The binder covers a largely hydrophobic surface on a plasmid stabilization protein from Actinomycetota, where a strand near the N-terminus lies beside helices bearing aromatic and aliphatic side chains. The binder is a nanobody, and both chains are numbered sequentially, without an antibody numbering scheme.

Target: MIIRFHPDVYKQLQQLPRSVFPAVLNQIIGLAQDSRPHGCKKLVGGGGNDWRVRVGEYRIVYEIDDEGQSVTVMRVAHRRDVYR

Starting nanobody: EVQLVESGGGLVQPGGSLRLSCAASGFNFLFSTIAWFRQAPGKEREGVSGIIPVAGRTYYADSVKGRFTISSDNAKNTVYLQMNSLRPEDTAVYYCARAQYLTLNPLDEELYDYWGKGTLVTVSS

Backbone model:
């Protein structure tokens, strides 16, 4: 399974604190191996196949395309900002 | 526009070393997968080594493990392949390739949409 990025996410990743970036990056890469890891949550509404995982205070929102064998990271943000 | 420019090929004796470079431009280098492939005369092209620059994660074909080292200089958007203990069977044209996504199977050539022109490596007495 491959990992794609929504264009907005490049800036979101660049804005992460240095202490958080490695853990967030490792979680994202891990989605290529298991797109539904323990503790993931499917997001309701919007009609998509969107999921969320947690890394400390941060959230990774991603879309799964099982037919295309890909995950697209849609948003990376602090928990207070992720749905804004 | 995407560009991949290989350099560093040449003629070397068995047991020798060469360092290949792949200078990249026109895409998000950091969040890509970059790999080296090679094709010897009369053979199918095969994966040699790959890297995910943002993570520093590296991958090697079994035939080159312990002899070749892939690395990146992320400030220069450049990937290197240090080739040590070269053997005659390493003789090939070496190609740099790019995918604009991350993969944990970077030696699968079907994943790559941009290819350099290649650089020739000849290992001979």
């Amino acid at each position: 399974m491959i990992i794609r990025f929504h264009p907005d996410v490049y800036k979101q990743l660049q804005q992460l604190p240095r202490s958080v970036f490695p853990a967030v990056l490792n979680q994202i890469i891990g989605l290529a191996q298991d797109s539904r890891p323990h503790g993931c949550k499917k997001l309701v509404g919007g009609g998509g196949n969107d999921w969320r995982v947690r890394v400390g205070e941060y959230r990774i929102v991603y879309e799964i395309d099982d037919e295309g064998q890909s995950v697209t990271v849609m948003r990376v943000a602090h928990r207070r900002d992720v749905y804004r | 526009e995407v560009q991949l420019v290989e350099s560093g090929g040449g003629l070397v004796q068995p047991g020798g070393s060469l360092r290949l470079s792949c200078a990249a431009s026109g895409f998000n280098f950091l969040f890509s997968t970059i790999a080296w492939f090679r094709q010897a005369p009369g053979k199918e092209r095969e994966g040699v080594s790959g890297i995910i620059p943002v993570a520093g994660r590296t991958y090697y074909a079994d035939s080159v493990k312990g002899r070749f080292t892939i690395s990146s200089d992320n400030a220069k958007n450049t990937v290197y392949l240090q080739m040590n203990s070269l053997r005659p069977e390493d003789t090939a044209v070496y190609y740099c390739a790019r995918a604009q996504y991350l993969t944990l199977n970077p030696l699968d050539e079907e994943l790559y949409d941009y290819w350099g022109k290649g650089t020739l490596v000849t290992v001979s007495s």

In CDR1, the binder's N28 rests on target Y10, and F31 lies against F5, Y10 and L13. In CDR2, V54 meets target F21 and L25, while R57 meets I29. In CDR3, Y101 covers target I2 and R4, L102 packs against I3 and F5 and forms a backbone hydrogen bond with I3, and L104 reaches A32.

All structures and binding effects here are computed, and none has been tested experimentally. Each design is built on and compared with the baseline, the best design so far. Mutations always refer to the binder.

## Design 1: V54T+Y101E

Variant V54T+Y101E, modeled against the target, shows a large loss in predicted affinity. No reliable pose emerges. Threonine brings a hydroxyl toward target F21 and L25, and glutamate removes the ring covering I2 and R4. Either could cost hydrophobic packing. The baseline stays.

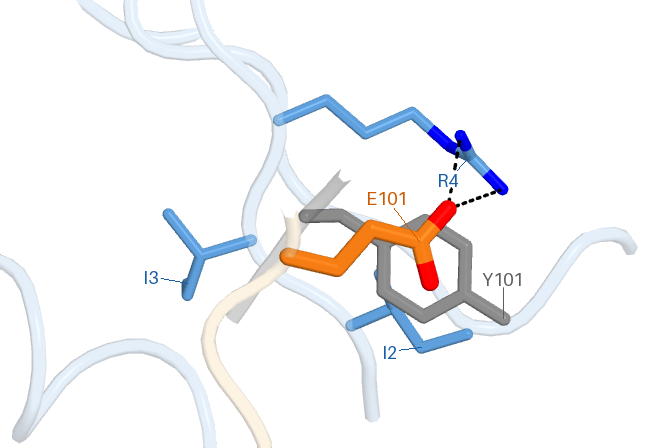
Y101E beside target I2, I3 and R4, with the old side chain gray, the new one orange and target residues blue. Each close-up shows one of several predicted models, with close polar atoms joined by dashes; the discussion ignores those that don't recur across predictions.

## Design 2: Q100P+Y101F+L102I

My guess from the model is that Q100P+Y101F+L102I strengthens binding. F101 keeps the contacts with target I2 and R4, suggesting that the hydroxyl is dispensable. I102 retains the backbone bond to I3 and the packing on F5, but no longer packs against I3. P100 gives up a glancing contact with Y10 and may stiffen the loop. The credit cannot be divided, and all three mutations enter the baseline.

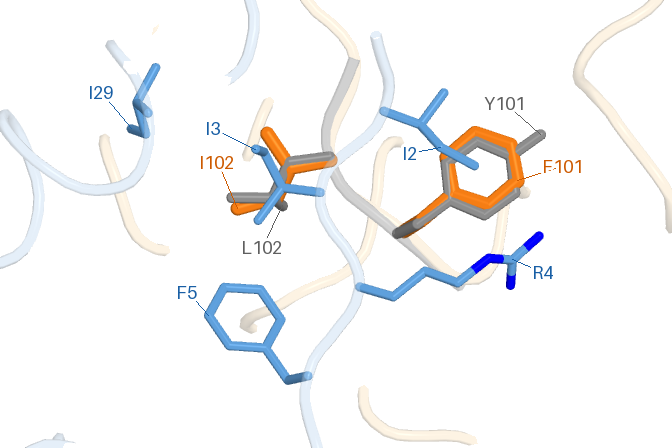
L102I and Y101F with target I2, I3, R4, F5 and I29.

## Design 3: T103N

With T103N in place, predicted binding falls sharply. Binder residue 103 trades a faint contact with target I2 for one with M1, and I102 gains packing on I3. These small changes do not explain the drop, though a branched threonine may help hold the backbone extended. T103 stays.

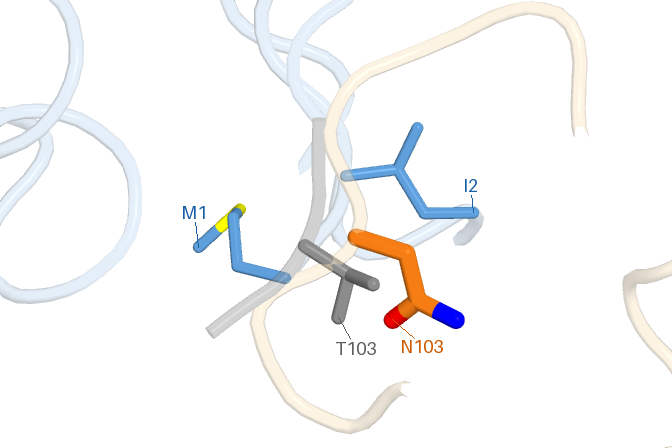
T103N near target M1 and I2.

## Design 4: F101L+I102K

For F101L+I102K, the model estimates a large loss in affinity. It cannot place the binder confidently. Leucine offers target I2 and R4 no flat ring, and lysine puts a charge where isoleucine meets F5. Either may be responsible, and neither is kept.

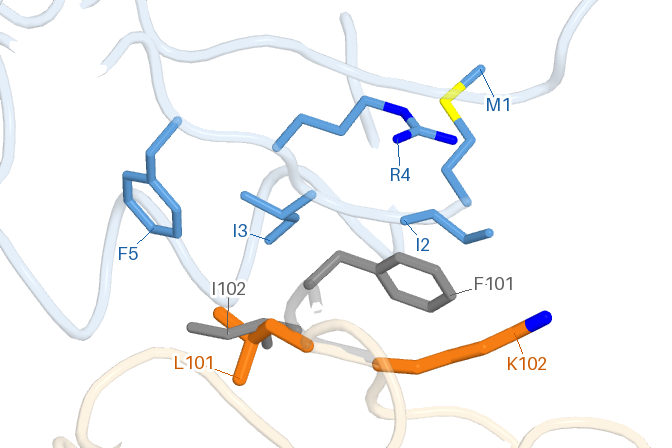
F101L and I102K with target M1, I2, I3, R4 and F5.

## Design 5: L30F+F101I+L104S

I expect L30F+F101I+L104S to weaken binding greatly. The pose is uncertain. L30 has no lasting target contact to lose, but the other mutations remove the ring over target I2 and R4 and the leucine against A32 and Q33. Lost CDR3 packing is a plausible cause, and the baseline stands.

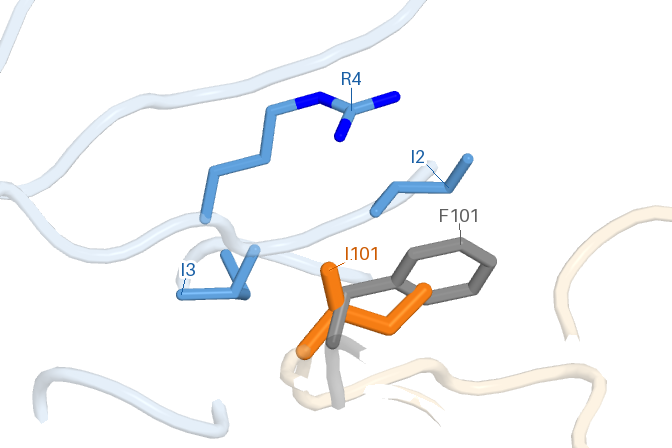
F101I beside target I2, I3 and R4.

## Design 6: F31T+A55D

With F31T+A55D, computed binding drops steeply. No dependable pose remains. Threonine is probably too small to span target F5, Y10 and L13 as phenylalanine does, while aspartate brings charge near L25 and I29. Their effects cannot be separated here, and both are dropped.

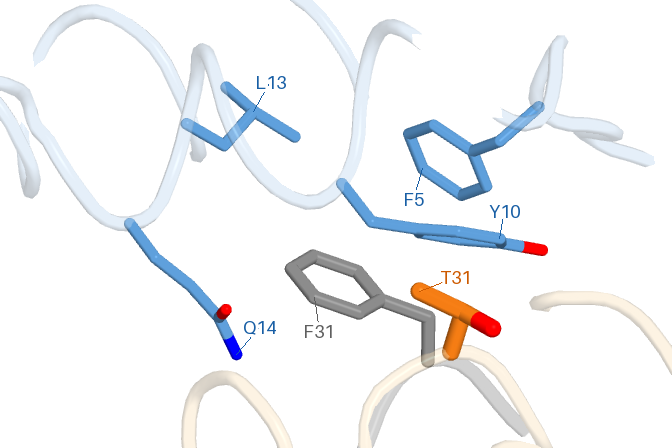
F31T, laid onto the baseline pose, with target F5, Y10, L13 and Q14.

## Design 7: L104F

Variant L104F gives a loss in predicted affinity. The ring keeps target A32, leaves Q33 and reaches I3 and I29. Elsewhere, binder F31 picks up target F21, and binder I102 picks up I3. The added contacts do not account for the loss; perhaps the rigid ring fits less comfortably than leucine. L104 stays.

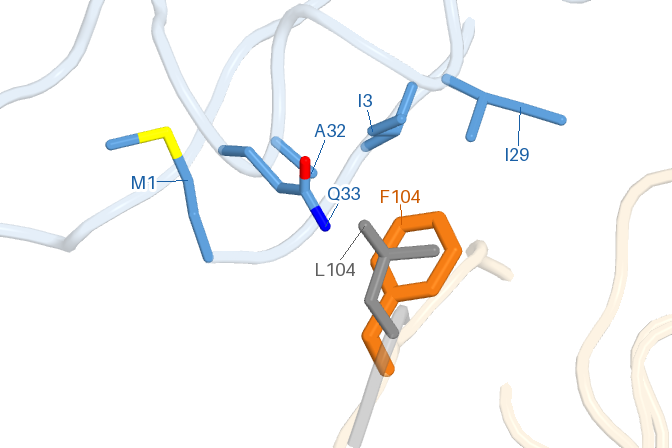
L104F among target M1, I3, I29, A32 and Q33.

## Design 8: F31Y

The model suggests that F31Y strengthens binding. Tyrosine lies against target F5, Y10 and L13, just as phenylalanine does, so the contacts do not reveal why. The hydroxyl may suit a partly exposed edge of this patch while the ring preserves the packing. Y31 joins the baseline.

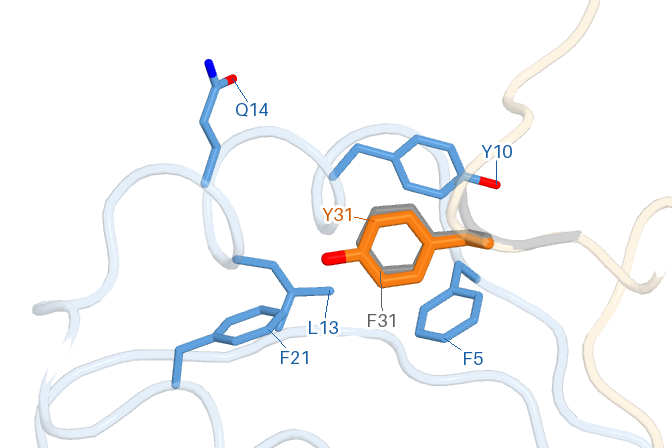
F31Y with target F5, Y10, L13, Q14 and F21.

## Design 9: I34V+E110S

With I34V+E110S in place, predicted binding rises. Neither position holds a persistent target contact before or after. The effect is presumably indirect, perhaps through loop support or the removal of a negative charge. Both mutations are carried forward.

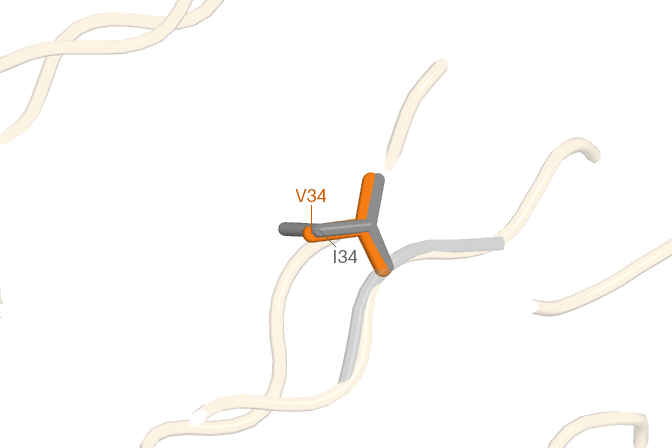
I34V, with no target residue close enough to be drawn.

## Design 10: F101M+L104R

Variant F101M+L104R shows a large loss in modeled affinity. Methionine still lies against target I2 and R4, and arginine keeps A32 and Q33 while adding a hydrogen bond to the A32 backbone. The contacts alone do not explain this result. Flexible chains may pack less snugly, or the arginine may be costly to strip of water. The baseline is unchanged.

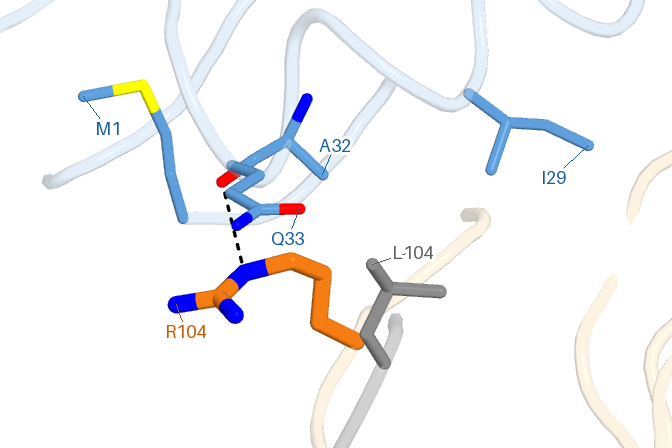
L104R with target M1, I29, A32 and Q33.

## Design 11: F101R

My expectation is that F101R weakens binding severely. This mutation alone leaves the model without a trustworthy pose. It replaces the ring over target I2 and R4 with a positive charge, plausibly losing hydrophobic contact and repelling R4. F101 stays.

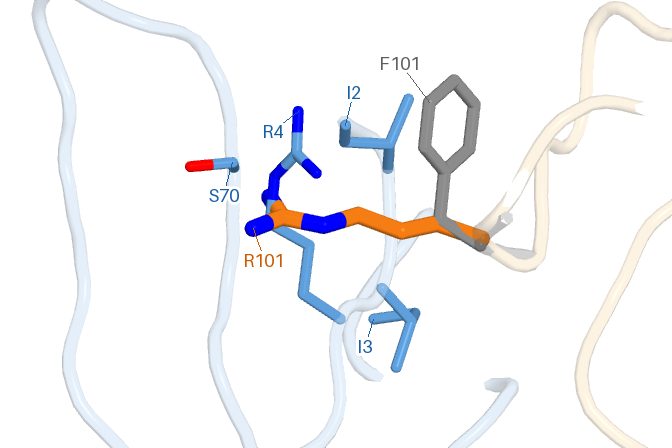
F101R, laid onto the baseline pose, with target I2, I3, R4 and S70.

## Design 12: N28G+F101Y

With N28G+F101Y, predicted binding falls. Glycine loses the asparagine's contact with target Y10 and may loosen CDR1. Tyrosine covers I2 and R4 as phenylalanine does. The lost contact is the more visible cause, but the hydroxyl could also contribute. Neither mutation is kept.

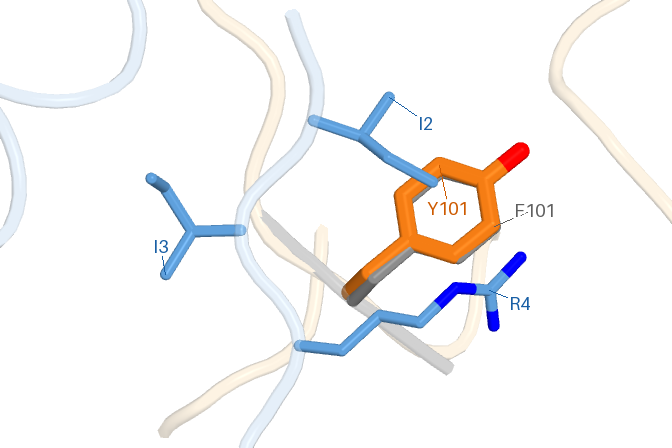
F101Y beside target I2, I3 and R4.

## Design 13: V54N+I102H

For V54N+I102H, the estimate is a large loss in affinity. The binder has no well-defined placement. Both mutations make an aliphatic contact polar, one facing target F21 and L25 and the other facing F5. Burying either group could be costly, and the baseline holds.

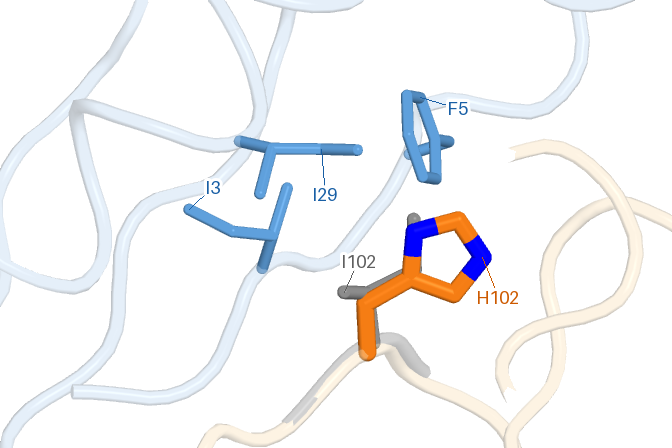
I102H, laid onto the baseline pose, with target I3, F5 and I29.

## Design 14: V54Y

I expect V54Y to weaken binding greatly. The model again finds no convincing pose. Valine packs against target F21 and L25, and a much larger, hydroxyl-tipped ring may not fit there. Together with the threonine and asparagine designs, this suggests a need for something compact and nonpolar. V54 stays.

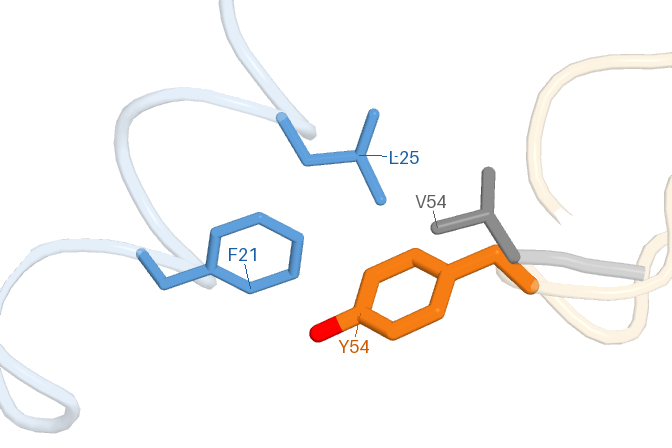
V54Y facing target F21 and L25.

## Design 15: Y31F+I102L

With Y31F+I102L in place, computed binding falls. Both positions return to their starting residues. F31 keeps target F5, Y10 and L13, while L102 keeps the backbone bond and F5 contact and regains packing on I3. The loss agrees with design 8, so it need not implicate leucine. Y31 and I102 remain.

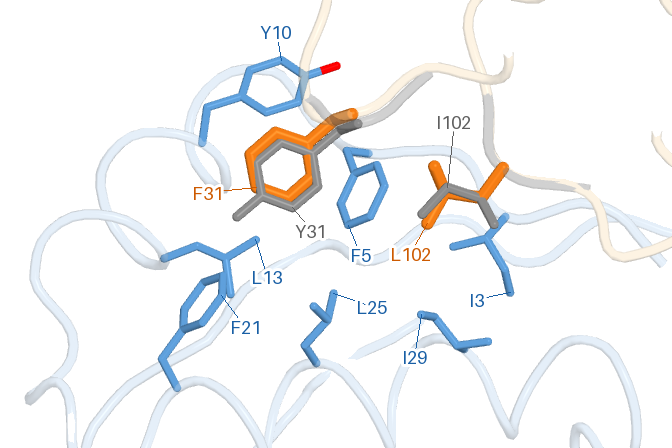
Y31F and I102L with target I3, F5, Y10, L13, F21, L25 and I29.

## Design 16: A55D

Variant A55D brings a large loss in predicted affinity. Like alanine, aspartate only grazes target L25 and I29, but the pose shifts. A carboxylate is probably unwelcome beside these hydrophobic side chains, and this mutation could by itself account for the loss in design 6. A55 stays.

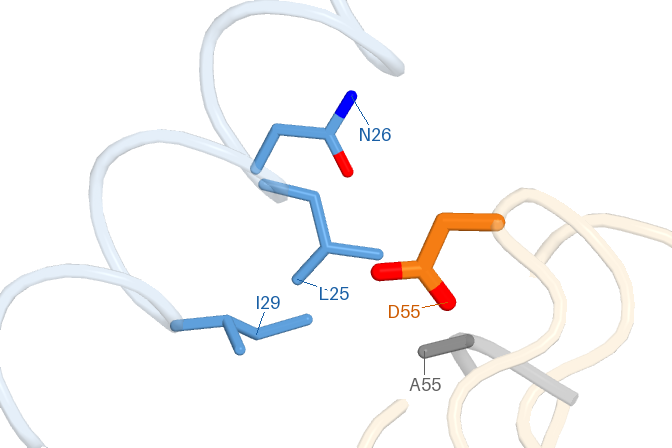
A55D near target L25, N26 and I29.

## What this target wants

The best design overall is design 9, carrying F31Y+I34V+Q100P+Y101F+L102I+E110S. It is predicted to bind far better than the starting nanobody, with a confidently modeled interface.

Final nanobody: EVQLVESGGGLVQPGGSLRLSCAASGFNFLYSTVAWFRQAPGKEREGVSGIIPVAGRTYYADSVKGRFTISSDNAKNTVYLQMNSLRPEDTAVYYCARAPFITLNPLDESLYDYWGKGTLVTVSS

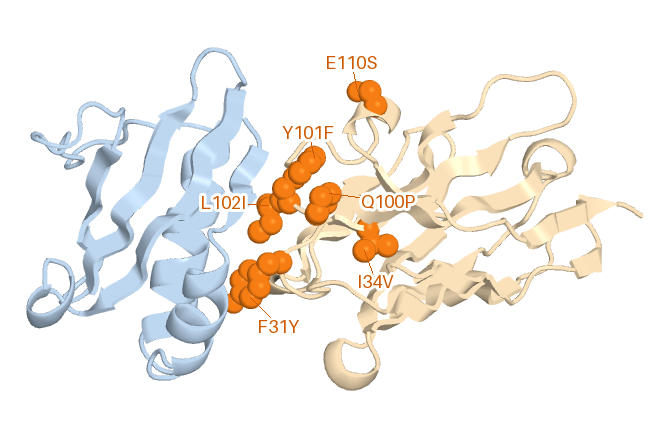
The final complex, with the target pale blue, the binder pale orange and side chains that differ from the start as orange spheres.

Along the target's strand, the predictions favor an aromatic ring at binder 101 over I2 and R4, and a branched aliphatic residue at 102 that packs on F5 while its backbone bonds to I3. Phenylalanine and isoleucine fill these roles in the best design, followed by threonine at 103.

Toward the helices, they favor tyrosine at binder 31 against target F5, Y10 and L13, a compact valine at 54 against F21 and L25, and leucine at 104 against A32 and Q33. N28 on target Y10 and a small, uncharged A55 are also worth retaining.

The predictions argue against charge at binder 55 or 101, bulky rings at 54 or 104, and asparagine at 103. Polar or charged residues at 54, 102 and 104 also look risky, although those other than Y54 appear only alongside further mutations. On this surface, well-fitted hydrophobic side chains seem to matter more than additional contacts.